Student: How does a minibinder grip a helical surface where exposed hydrophobic side chains lie among acidic and basic ones? The target is a MarR family DNA-binding transcriptional regulator from Bacillales.

Target sequence: MQEMSGLDLIDLLGERHFGLRRIAEELWNERGDVAISNSEWFVMTRIGSGEPTIAEVSRQVDITRQATHKLIRKMLEKGLVAVSDDERNRKVKRVRLTELGYKCYENNEELKAELEARIAEAIGTDKVAALKAILAMDWGLKNRES

Starting binder: GPLTPQEQLAQAVEVARELVAQVDNARLRDAYEYLAEVVARNPDDDDSMDMKYDADFLRNSVRRVRRKLRQ

Co-folded model of the target and the binder:
């Protein structure tokens, strides 16, 4: 909260994103038995209820396949995901959430909802809704803006 | 050779430590303390998405505070 006024838009978003990630991690660590990194959460969200290939996951999170394999191996060791061979091409690996992975994913969704509710208690539900709407708009930053 | 994201974050944390000792800035101190713990928890592992972002974030925060000190 201190000295937020006067920051440009990029820095305001950076400060808020960093702060929310820290608070969410702290809340998770108080409640969860499994330590889960932000990158692991992002991968879990991309897997969802599906069974993508590891290549598909790598493209969606914009990291190398080697980094993706390392991340998925960590998630395997934690029991969050399962890996299988693709039925059509046994050289291709697919990944899905385990029962524990689904439970962690659902618990994190509840935690994020609680955090949003705390923000709404502080600044009002109307301001939270407006902020989300503004963030979801097309800001005109694609292509050839002069 | 080039620094890994974990090494980049560790370096940013060390630079921030010096500045945190000199100024009373709660946001910088909170970021420093949190990221110092992130580095300590991951001495050999690299979560490059987060660590690269966090290194850039902390370096930018340090730069902003240093500019205020020069005014």
């Amino acid at each position: 909260m201190q000295e937020m006024s006067g920051l440009d838009l990029i820095d305001l978003l950076g400060e808020r994103h960093f702060g929310l990630r820290r608070i969410a991690e702290e809340l998770w660590n108080e409640r969860g038995d499994v330590a889960i990194s932000n990158s692991e959460w992002f991968v879990m969200t991309r897997i969802g209820s599906g069974e993508p290939t590891i290549a598909e996951v790598s493209r969606q999170v914009d990291i190398t396949r080697q980094a993706t394999h390392k991340l998925i191996r960590k998630m395997l060791e934690k029991g969050l995901v399962a890996v299988s061979d693709d039925e059509r091409n046994r050289k291709v690996k697919r990944v899905r959430l385990t029962e524990l992975g689904y439970k962690c994913y659902e618990n994190n969704e509840e935690l994020k909802a609680e955090l949003e509710a705390r923000i709404a208690e502080a600044i009002g539900t109307d301001k939270v809704a407006a902020l989300k709407a503004i963030l979801a708009m097309d800001w005109g930053l694609k292509n050839r803006e002069s | 050779g080039p620094l890994t994201p974990q090494e980049q974050l560790a370096q940013a944390v060390e630079v921030a430590r010096e500045l945190v000792a000199q100024v009373d800035n709660a946001r910088l101190r909170d970021a420093y303390e949190y990221l110092a713990e992130v580095v300590a928890r991951n001495p050999d592992d690299d979560d490059s998405m987060d660590m690269k972002y966090d290194a850039d974030f902390l370096r930018n925060s340090v730069r902003r505070v240093r500019r205020k000190l020069r005014q």

Tutor: It has to cover the nonpolar patches while leaving nearby charges either paired or in water. The structures and binding outcomes here all come from computational prediction, with nothing measured.

At the start, binder Ala31, Tyr34 and Leu35 in helix 2 and Phe57 in helix 3 gather around target Phe18. Salt bridges flank them, including those from binder Arg27 to target Glu15 and from binder Arg64 to target Asp11 and Glu15. Each variant is compared with the parent, meaning the best design so far.

Student: What does Ala26Pro do in the binder's helix 2?

Tutor: Predicted binding is about the same, so the parent stays. Alanine only grazes target Gln2, and proline makes no lasting contact. A salt bridge appears between binder Asp30 and target Arg22, without evident benefit.

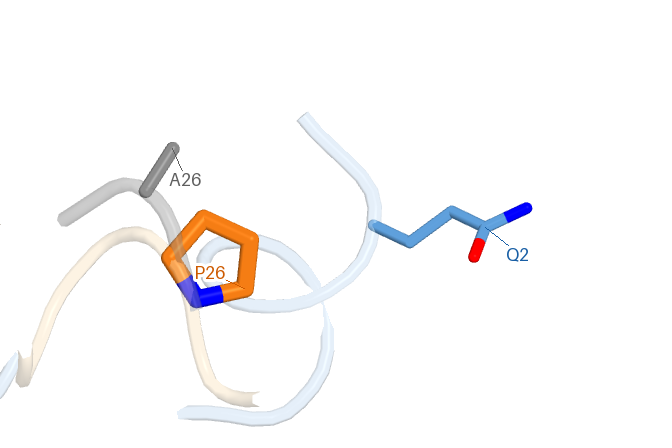
Ala26Pro near target Gln2, with the old side chain gray, the new one orange and target residues blue. Here and below, any dashes link polar atoms that lie close in one sampled model; the discussion ignores those that don't recur across predictions.

Student: What about Arg27Asp/Asp50Glu/Arg64Val, across helices 2 and 3?

Tutor: That is a far poorer predicted binder, and it cannot be placed reliably on the target. In the parent, both arginines pair with target carboxylates, while Asp50 hydrogen-bonds to target Asn38 and the backbone of Ser39. Removing positive charges and adding a negative one beside an acidic patch probably hurts, though no single change can be blamed.

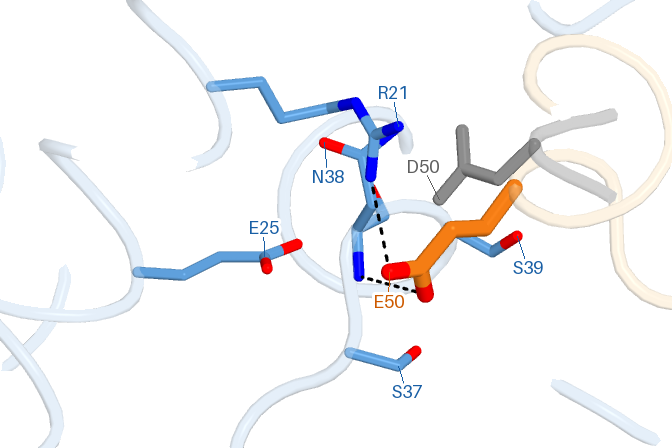
Asp50Glu with target Arg21, Glu25, Ser37, Asn38 and Ser39.

Student: And Arg27Leu alone?

Tutor: It gives a better predicted binder and becomes the parent. Arginine lies against target Gln2, Glu3 and Met4 and pairs with Glu15. Leucine gives up that salt bridge but nestles among target Met1, Glu3, Met4 and Glu15, and binder Ala26 gains a backbone hydrogen bond to target Glu3. A compact hydrophobic group seems to suit the methionines and the carbon stems of the glutamates.

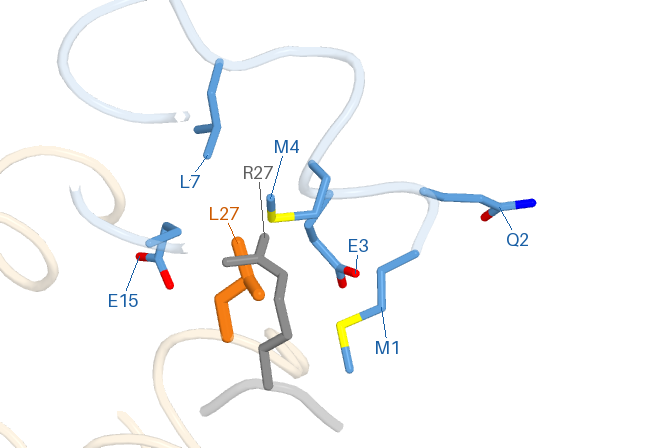
Arg27Leu among target Met1, Glu3, Met4 and Glu15.

Student: How does Asp24Pro fare, in the loop before helix 2?

Tutor: The variant is a far poorer predicted binder, with no dependable bound arrangement. Asp24 hardly reaches target Glu3, so direct contact explains little. Proline restricts the backbone and lacks an amide hydrogen, which may distort the approach to the helix.

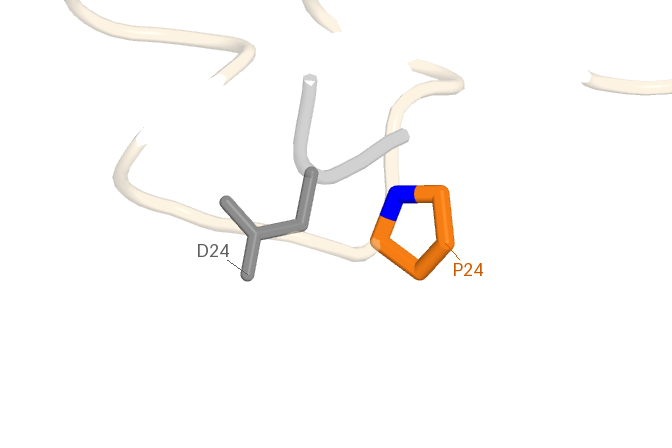
Asp24Pro laid onto the parent's pose, with no target residue close enough to draw.

Student: What happens with Ala26Pro now that Leu27 is present?

Tutor: It is neither a better nor a poorer predicted binder, and alanine stays. The backbone hydrogen bond to target Glu3 gives way to proline resting against the same residue, apparently an even trade.

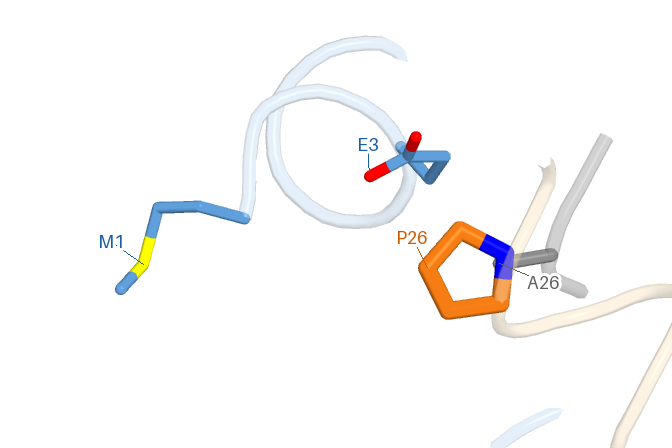
Ala26Pro beside target Met1 and Glu3.

Student: What of Met49Ala/Phe57Tyr/Gln71Arg, in helix 3 and the tail?

Tutor: Together they make a poorer predicted binder. Met49 leans on target Ile63, whereas alanine only brushes Ile63 and Ser39. Phe57 covers target Gly14, Glu15 and Phe18; tyrosine loses Gly14 and adds a hydrogen bond to Glu15. Position 71 has no stable contact either way. This combination cannot separate their effects.

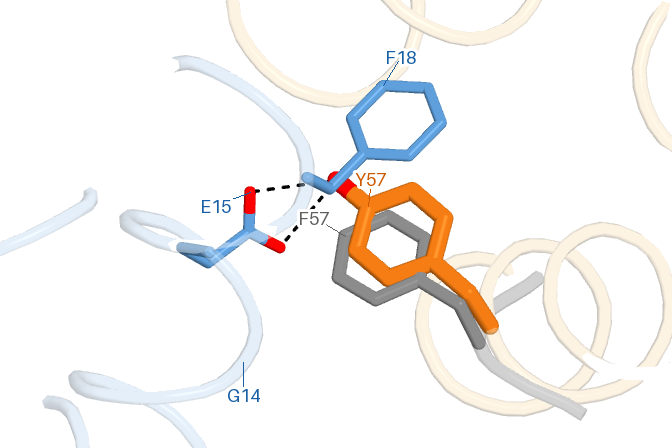
Phe57Tyr, from the combined variant, with target Gly14, Glu15 and Phe18.

Student: Then what does Phe57Tyr do by itself?

Tutor: It is enough to give a poorer predicted binder. Tyrosine again hydrogen-bonds to target Glu15 and stays against Glu15 and Phe18, while binder Tyr53 gains contact with target Arg21. A hydroxyl must shed water to enter an interface, and the new bond may not repay that cost.

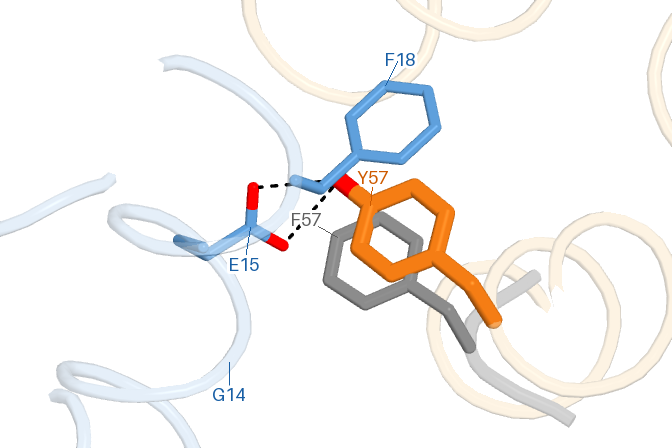
Phe57Tyr alone, facing target Gly14, Glu15 and Phe18.

Student: What does Tyr53Asp do, one turn earlier in helix 3?

Tutor: It gives a far poorer predicted binder, with no trustworthy placement. Tyrosine there both rests on target His17 and hydrogen-bonds to it, which a short carboxylate probably cannot reproduce.

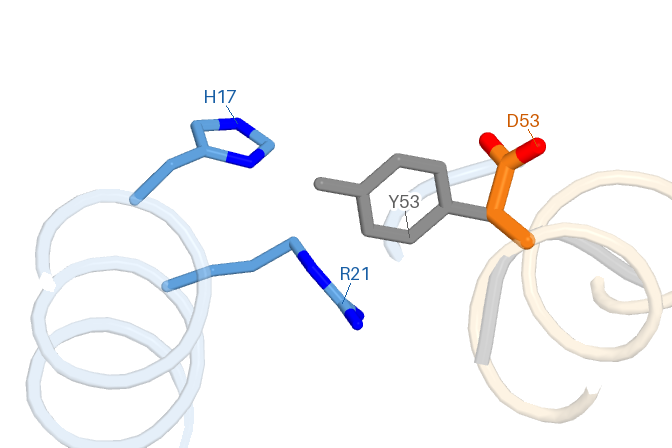
Tyr53Asp laid onto the parent's pose, with target His17 and Arg21.

Student: And Ser48Glu, early in helix 3?

Tutor: This is a better predicted binder, so Glu48 joins Leu27 in the parent. Serine scarcely meets target Ser39, while the longer glutamate reaches target Ala67. Binder Tyr53 also settles against target Arg21. Extra reach may be the reason, and nearby target Lys70 could favor a negative charge, although no salt bridge from Glu48 is seen.

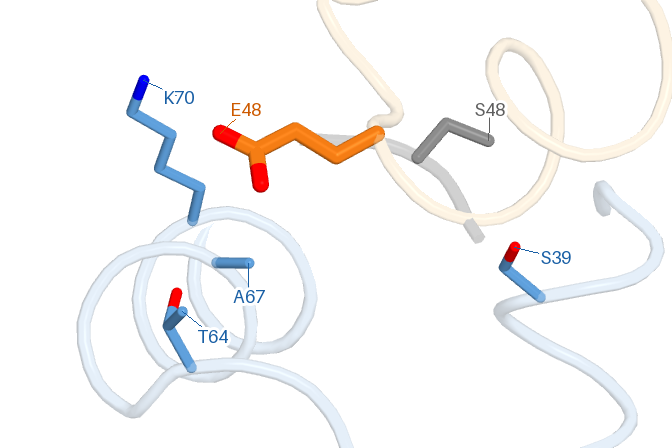
Ser48Glu with target Ser39, Thr64, Ala67 and Lys70.

Student: How does Glu48Ser/Met49Tyr/Phe57Tyr compare?

Tutor: It comes out a poorer predicted binder. Ser48 lets go of target Ala67, Tyr49 keeps target Phe42 but loses methionine's contact with Ser39, and Tyr57 bonds to target Glu15. Serine at 48 and tyrosine at 57 are each less favored in single comparisons, so this says little about Tyr49.

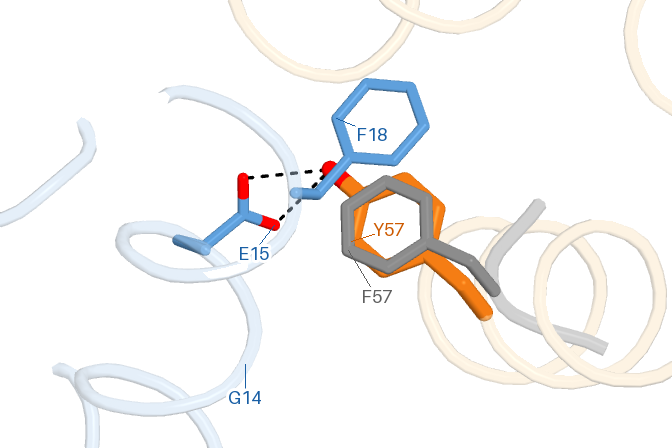
Phe57Tyr, from the Glu48Ser/Met49Tyr/Phe57Tyr variant, with target Gly14, Glu15 and Phe18.

Student: What about Pro43Gly, in the loop between helices 2 and 3?

Tutor: A poorer predicted binder results, though neither residue holds a lasting contact with the target. Elsewhere, binder Asp50 loses its packing and backbone hydrogen bond with target Asn38, and binder Tyr53 leaves target Arg21. Glycine's flexibility may loosen a loop that positions helix 3.

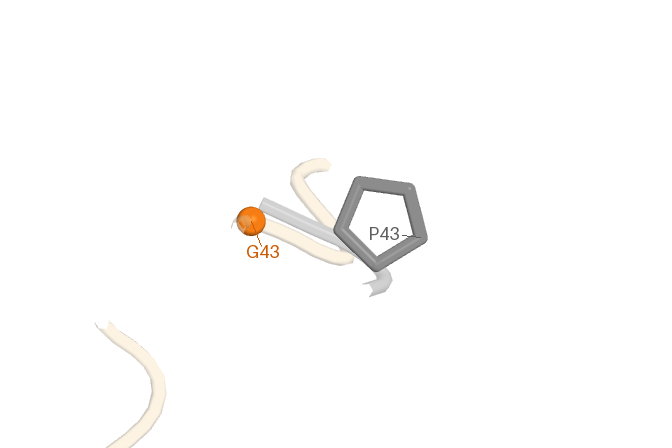
Pro43Gly, with no target residue near enough to show.

Student: And Asp46Leu/Glu48Ser/Phe57Tyr?

Tutor: That variant is also a poorer predicted binder. Loop residue Asp46 forms a salt bridge with target Lys70, whereas leucine merely skims Lys70 and Lys74. Ser48 loses target Ala67, and Tyr57 again bonds to target Glu15. New contacts, such as binder Asp47 against target Leu71, do not compensate. Losing the charge pair plausibly hurts, but the accompanying changes could account for the result.

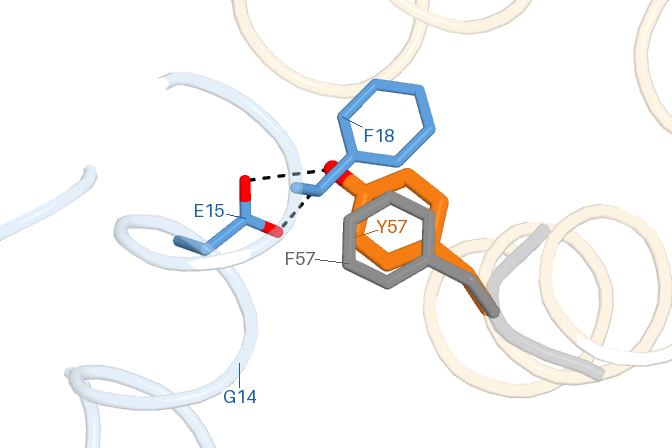
Phe57Tyr, from the variant containing Asp46Leu, near target Gly14, Glu15 and Phe18.

Student: What does Asn60Phe do in helix 3?

Tutor: It makes a far poorer predicted binder. Asparagine hydrogen-bonds to target Asp11. Phenylalanine instead takes up target Gly14, Glu15 and Phe18, the patch that binder Phe57 covers in the parent, and the binder shifts. Binder Arg63 gains salt bridges to target Asp8 and Asp11, but Leu27 loses target Glu3 and Met4, and Ala26 loses its hydrogen bond. The added ring seems to compete for an occupied surface.

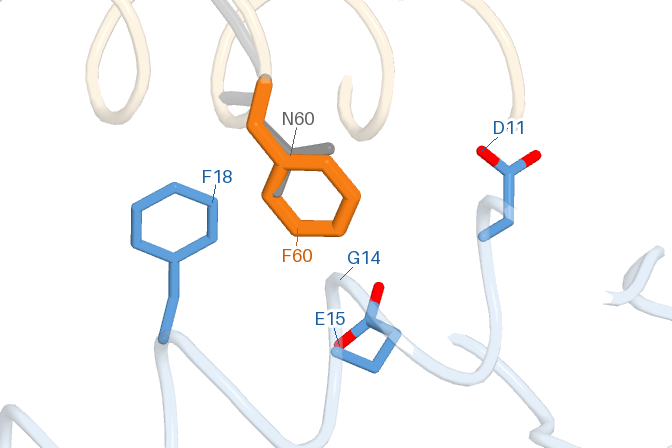
Asn60Phe with target Asp11, Gly14, Glu15 and Phe18, the old binder laid onto the new pose.

Student: How about Ala26Pro/Met51Ala/Asp54Asn?

Tutor: The combination is a better predicted binder, and all three changes enter the parent. Pro26 rests on target Glu3, replacing the backbone hydrogen bond. In helix 3, position 51 has no regular partner before or after, and Asn54 trades a salt bridge with target Arg21 for glancing contact with Phe18 and Arg21.

Elsewhere, binder Asp30 pairs with target Arg22, binder Asp46 lies against target Lys70, and binder Met49 reaches target Val61, while binder Asp50 loses contacts with target Asn38. Ala26Pro alone is neutral in earlier parents, which hints at the other changes or a joint effect, but none can be credited individually.

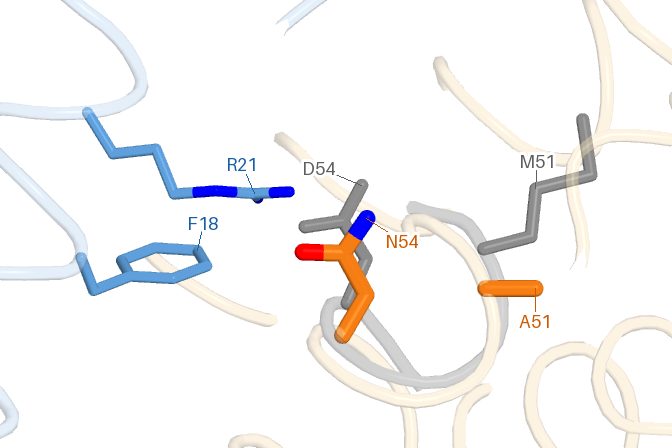
Asp54Asn and Met51Ala with target Phe18 and Arg21.

Student: What follows from Leu27Tyr?

Tutor: The design becomes a poorer predicted binder. Tyrosine keeps target Glu3 and Met4 but loses Glu15. Binder Pro26 also parts from target Glu3, and the bridge from binder Asp30 to target Arg22 disappears. The ring is probably too bulky to seat helix 2 as leucine does.

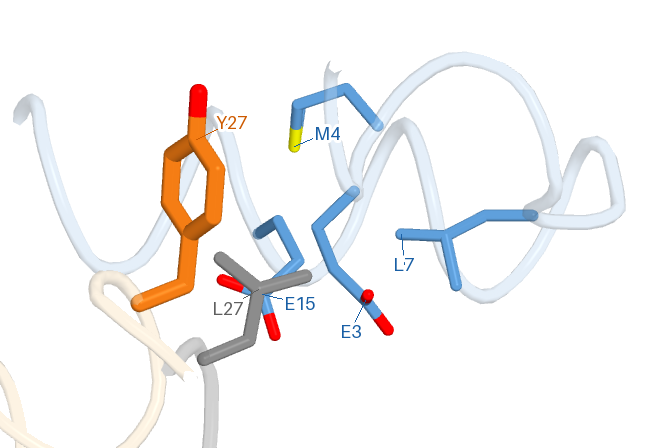
Leu27Tyr among target Glu3, Met4, Leu7 and Glu15.

Student: And Tyr34Phe, further along helix 2?

Tutor: Predicted binding is essentially unchanged, and the parent keeps tyrosine. Either ring lies against target Phe18 and Arg22, suggesting that the hydroxyl adds little in this parent.

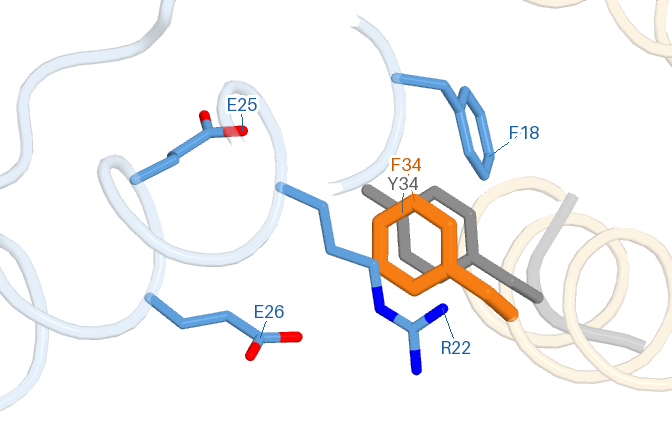
Tyr34Phe beside target Phe18, Arg22, Glu25 and Glu26.

Student: What about Leu27Ile/Glu48Thr/Phe57Thr?

Tutor: These yield a far poorer predicted binder. Ile27 loses target Met4, Thr48 hardly reaches target Ala67, and Thr57 keeps target Phe18 but loses Glu15. Contacts with target Arg22, Lys70 and Val61 are lost elsewhere. All three new residues branch close to the backbone, which helices tolerate less well, and the threonines shorten the reach. Both factors may matter, in unknown shares.

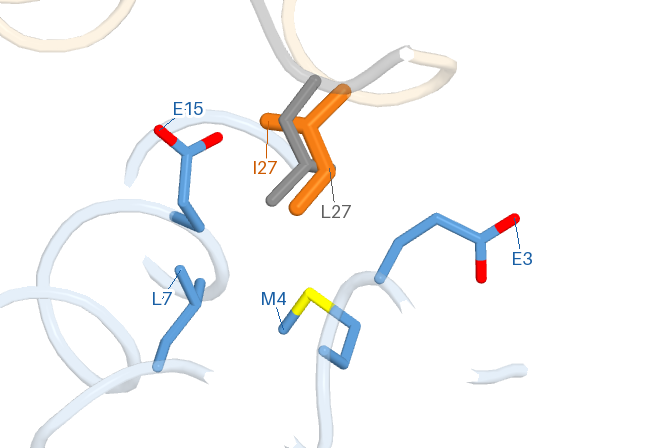
Leu27Ile with target Glu3, Met4, Leu7 and Glu15.

Student: And Tyr53Glu?

Tutor: It is a poorer predicted binder. Tyrosine spreads over target His17, Phe18 and Arg21, hydrogen-bonding to His17 and the Phe18 backbone. Glutamate offers only a salt bridge to Arg21, while binder Asp50 loses its own bridge to that arginine. New hydrogen bonds to target Ser39 and Arg21 apparently cannot replace the ring's broad contact.

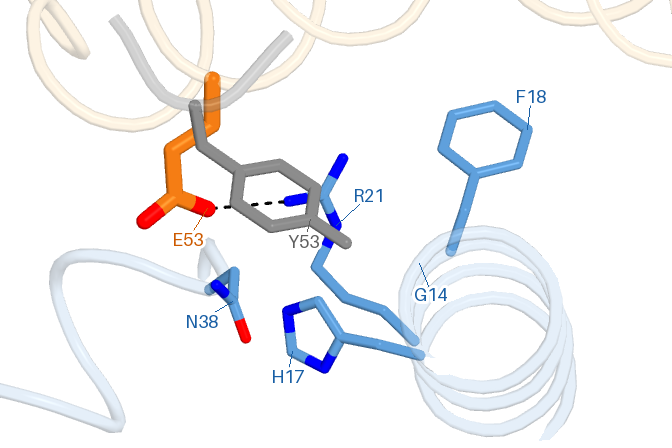
Tyr53Glu near target His17, Phe18 and Arg21.

Student: Which design ranks highest overall?

Tutor: The one carrying Ala26Pro/Arg27Leu/Ser48Glu/Met51Ala/Asp54Asn. It is a far better predicted binder than the start, with a confidently modelled interface.

Final binder: GPLTPQEQLAQAVEVARELVAQVDNPLLRDAYEYLAEVVARNPDDDDEMDAKYNADFLRNSVRRVRRKLRQ

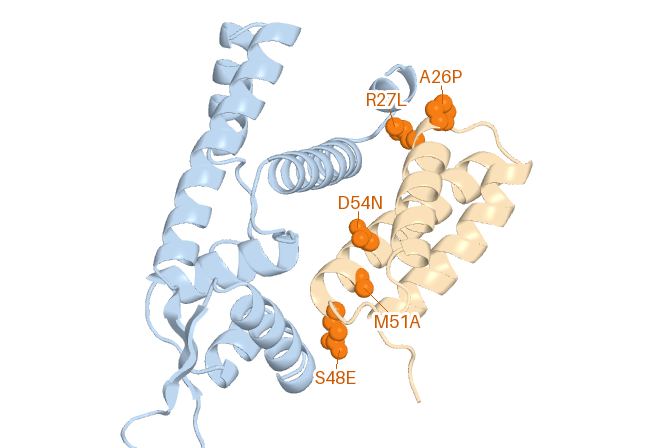
The final complex, with the target pale blue, the binder pale orange and side chains that differ from the start as orange spheres.

Student: So what does this target want from a binder?

Tutor: The predictions favor an aromatic cluster around target Phe18: phenylalanine at binder position 57, tyrosine at 53 and either ring at 34. They favor leucine at 27 against target Met4 and glutamate at 48 reaching target Ala67. The best design also keeps Asn60 and Arg64 by target Asp11, Asp46 by the target lysines, and Met49 on a hydrophobic patch, though of these only Asn60 is changed in isolation. The predictions disfavor a hydroxyl on ring 57, acids at 53, bulky rings at 27 or 60, proline at 24 and glycine in place of Pro43.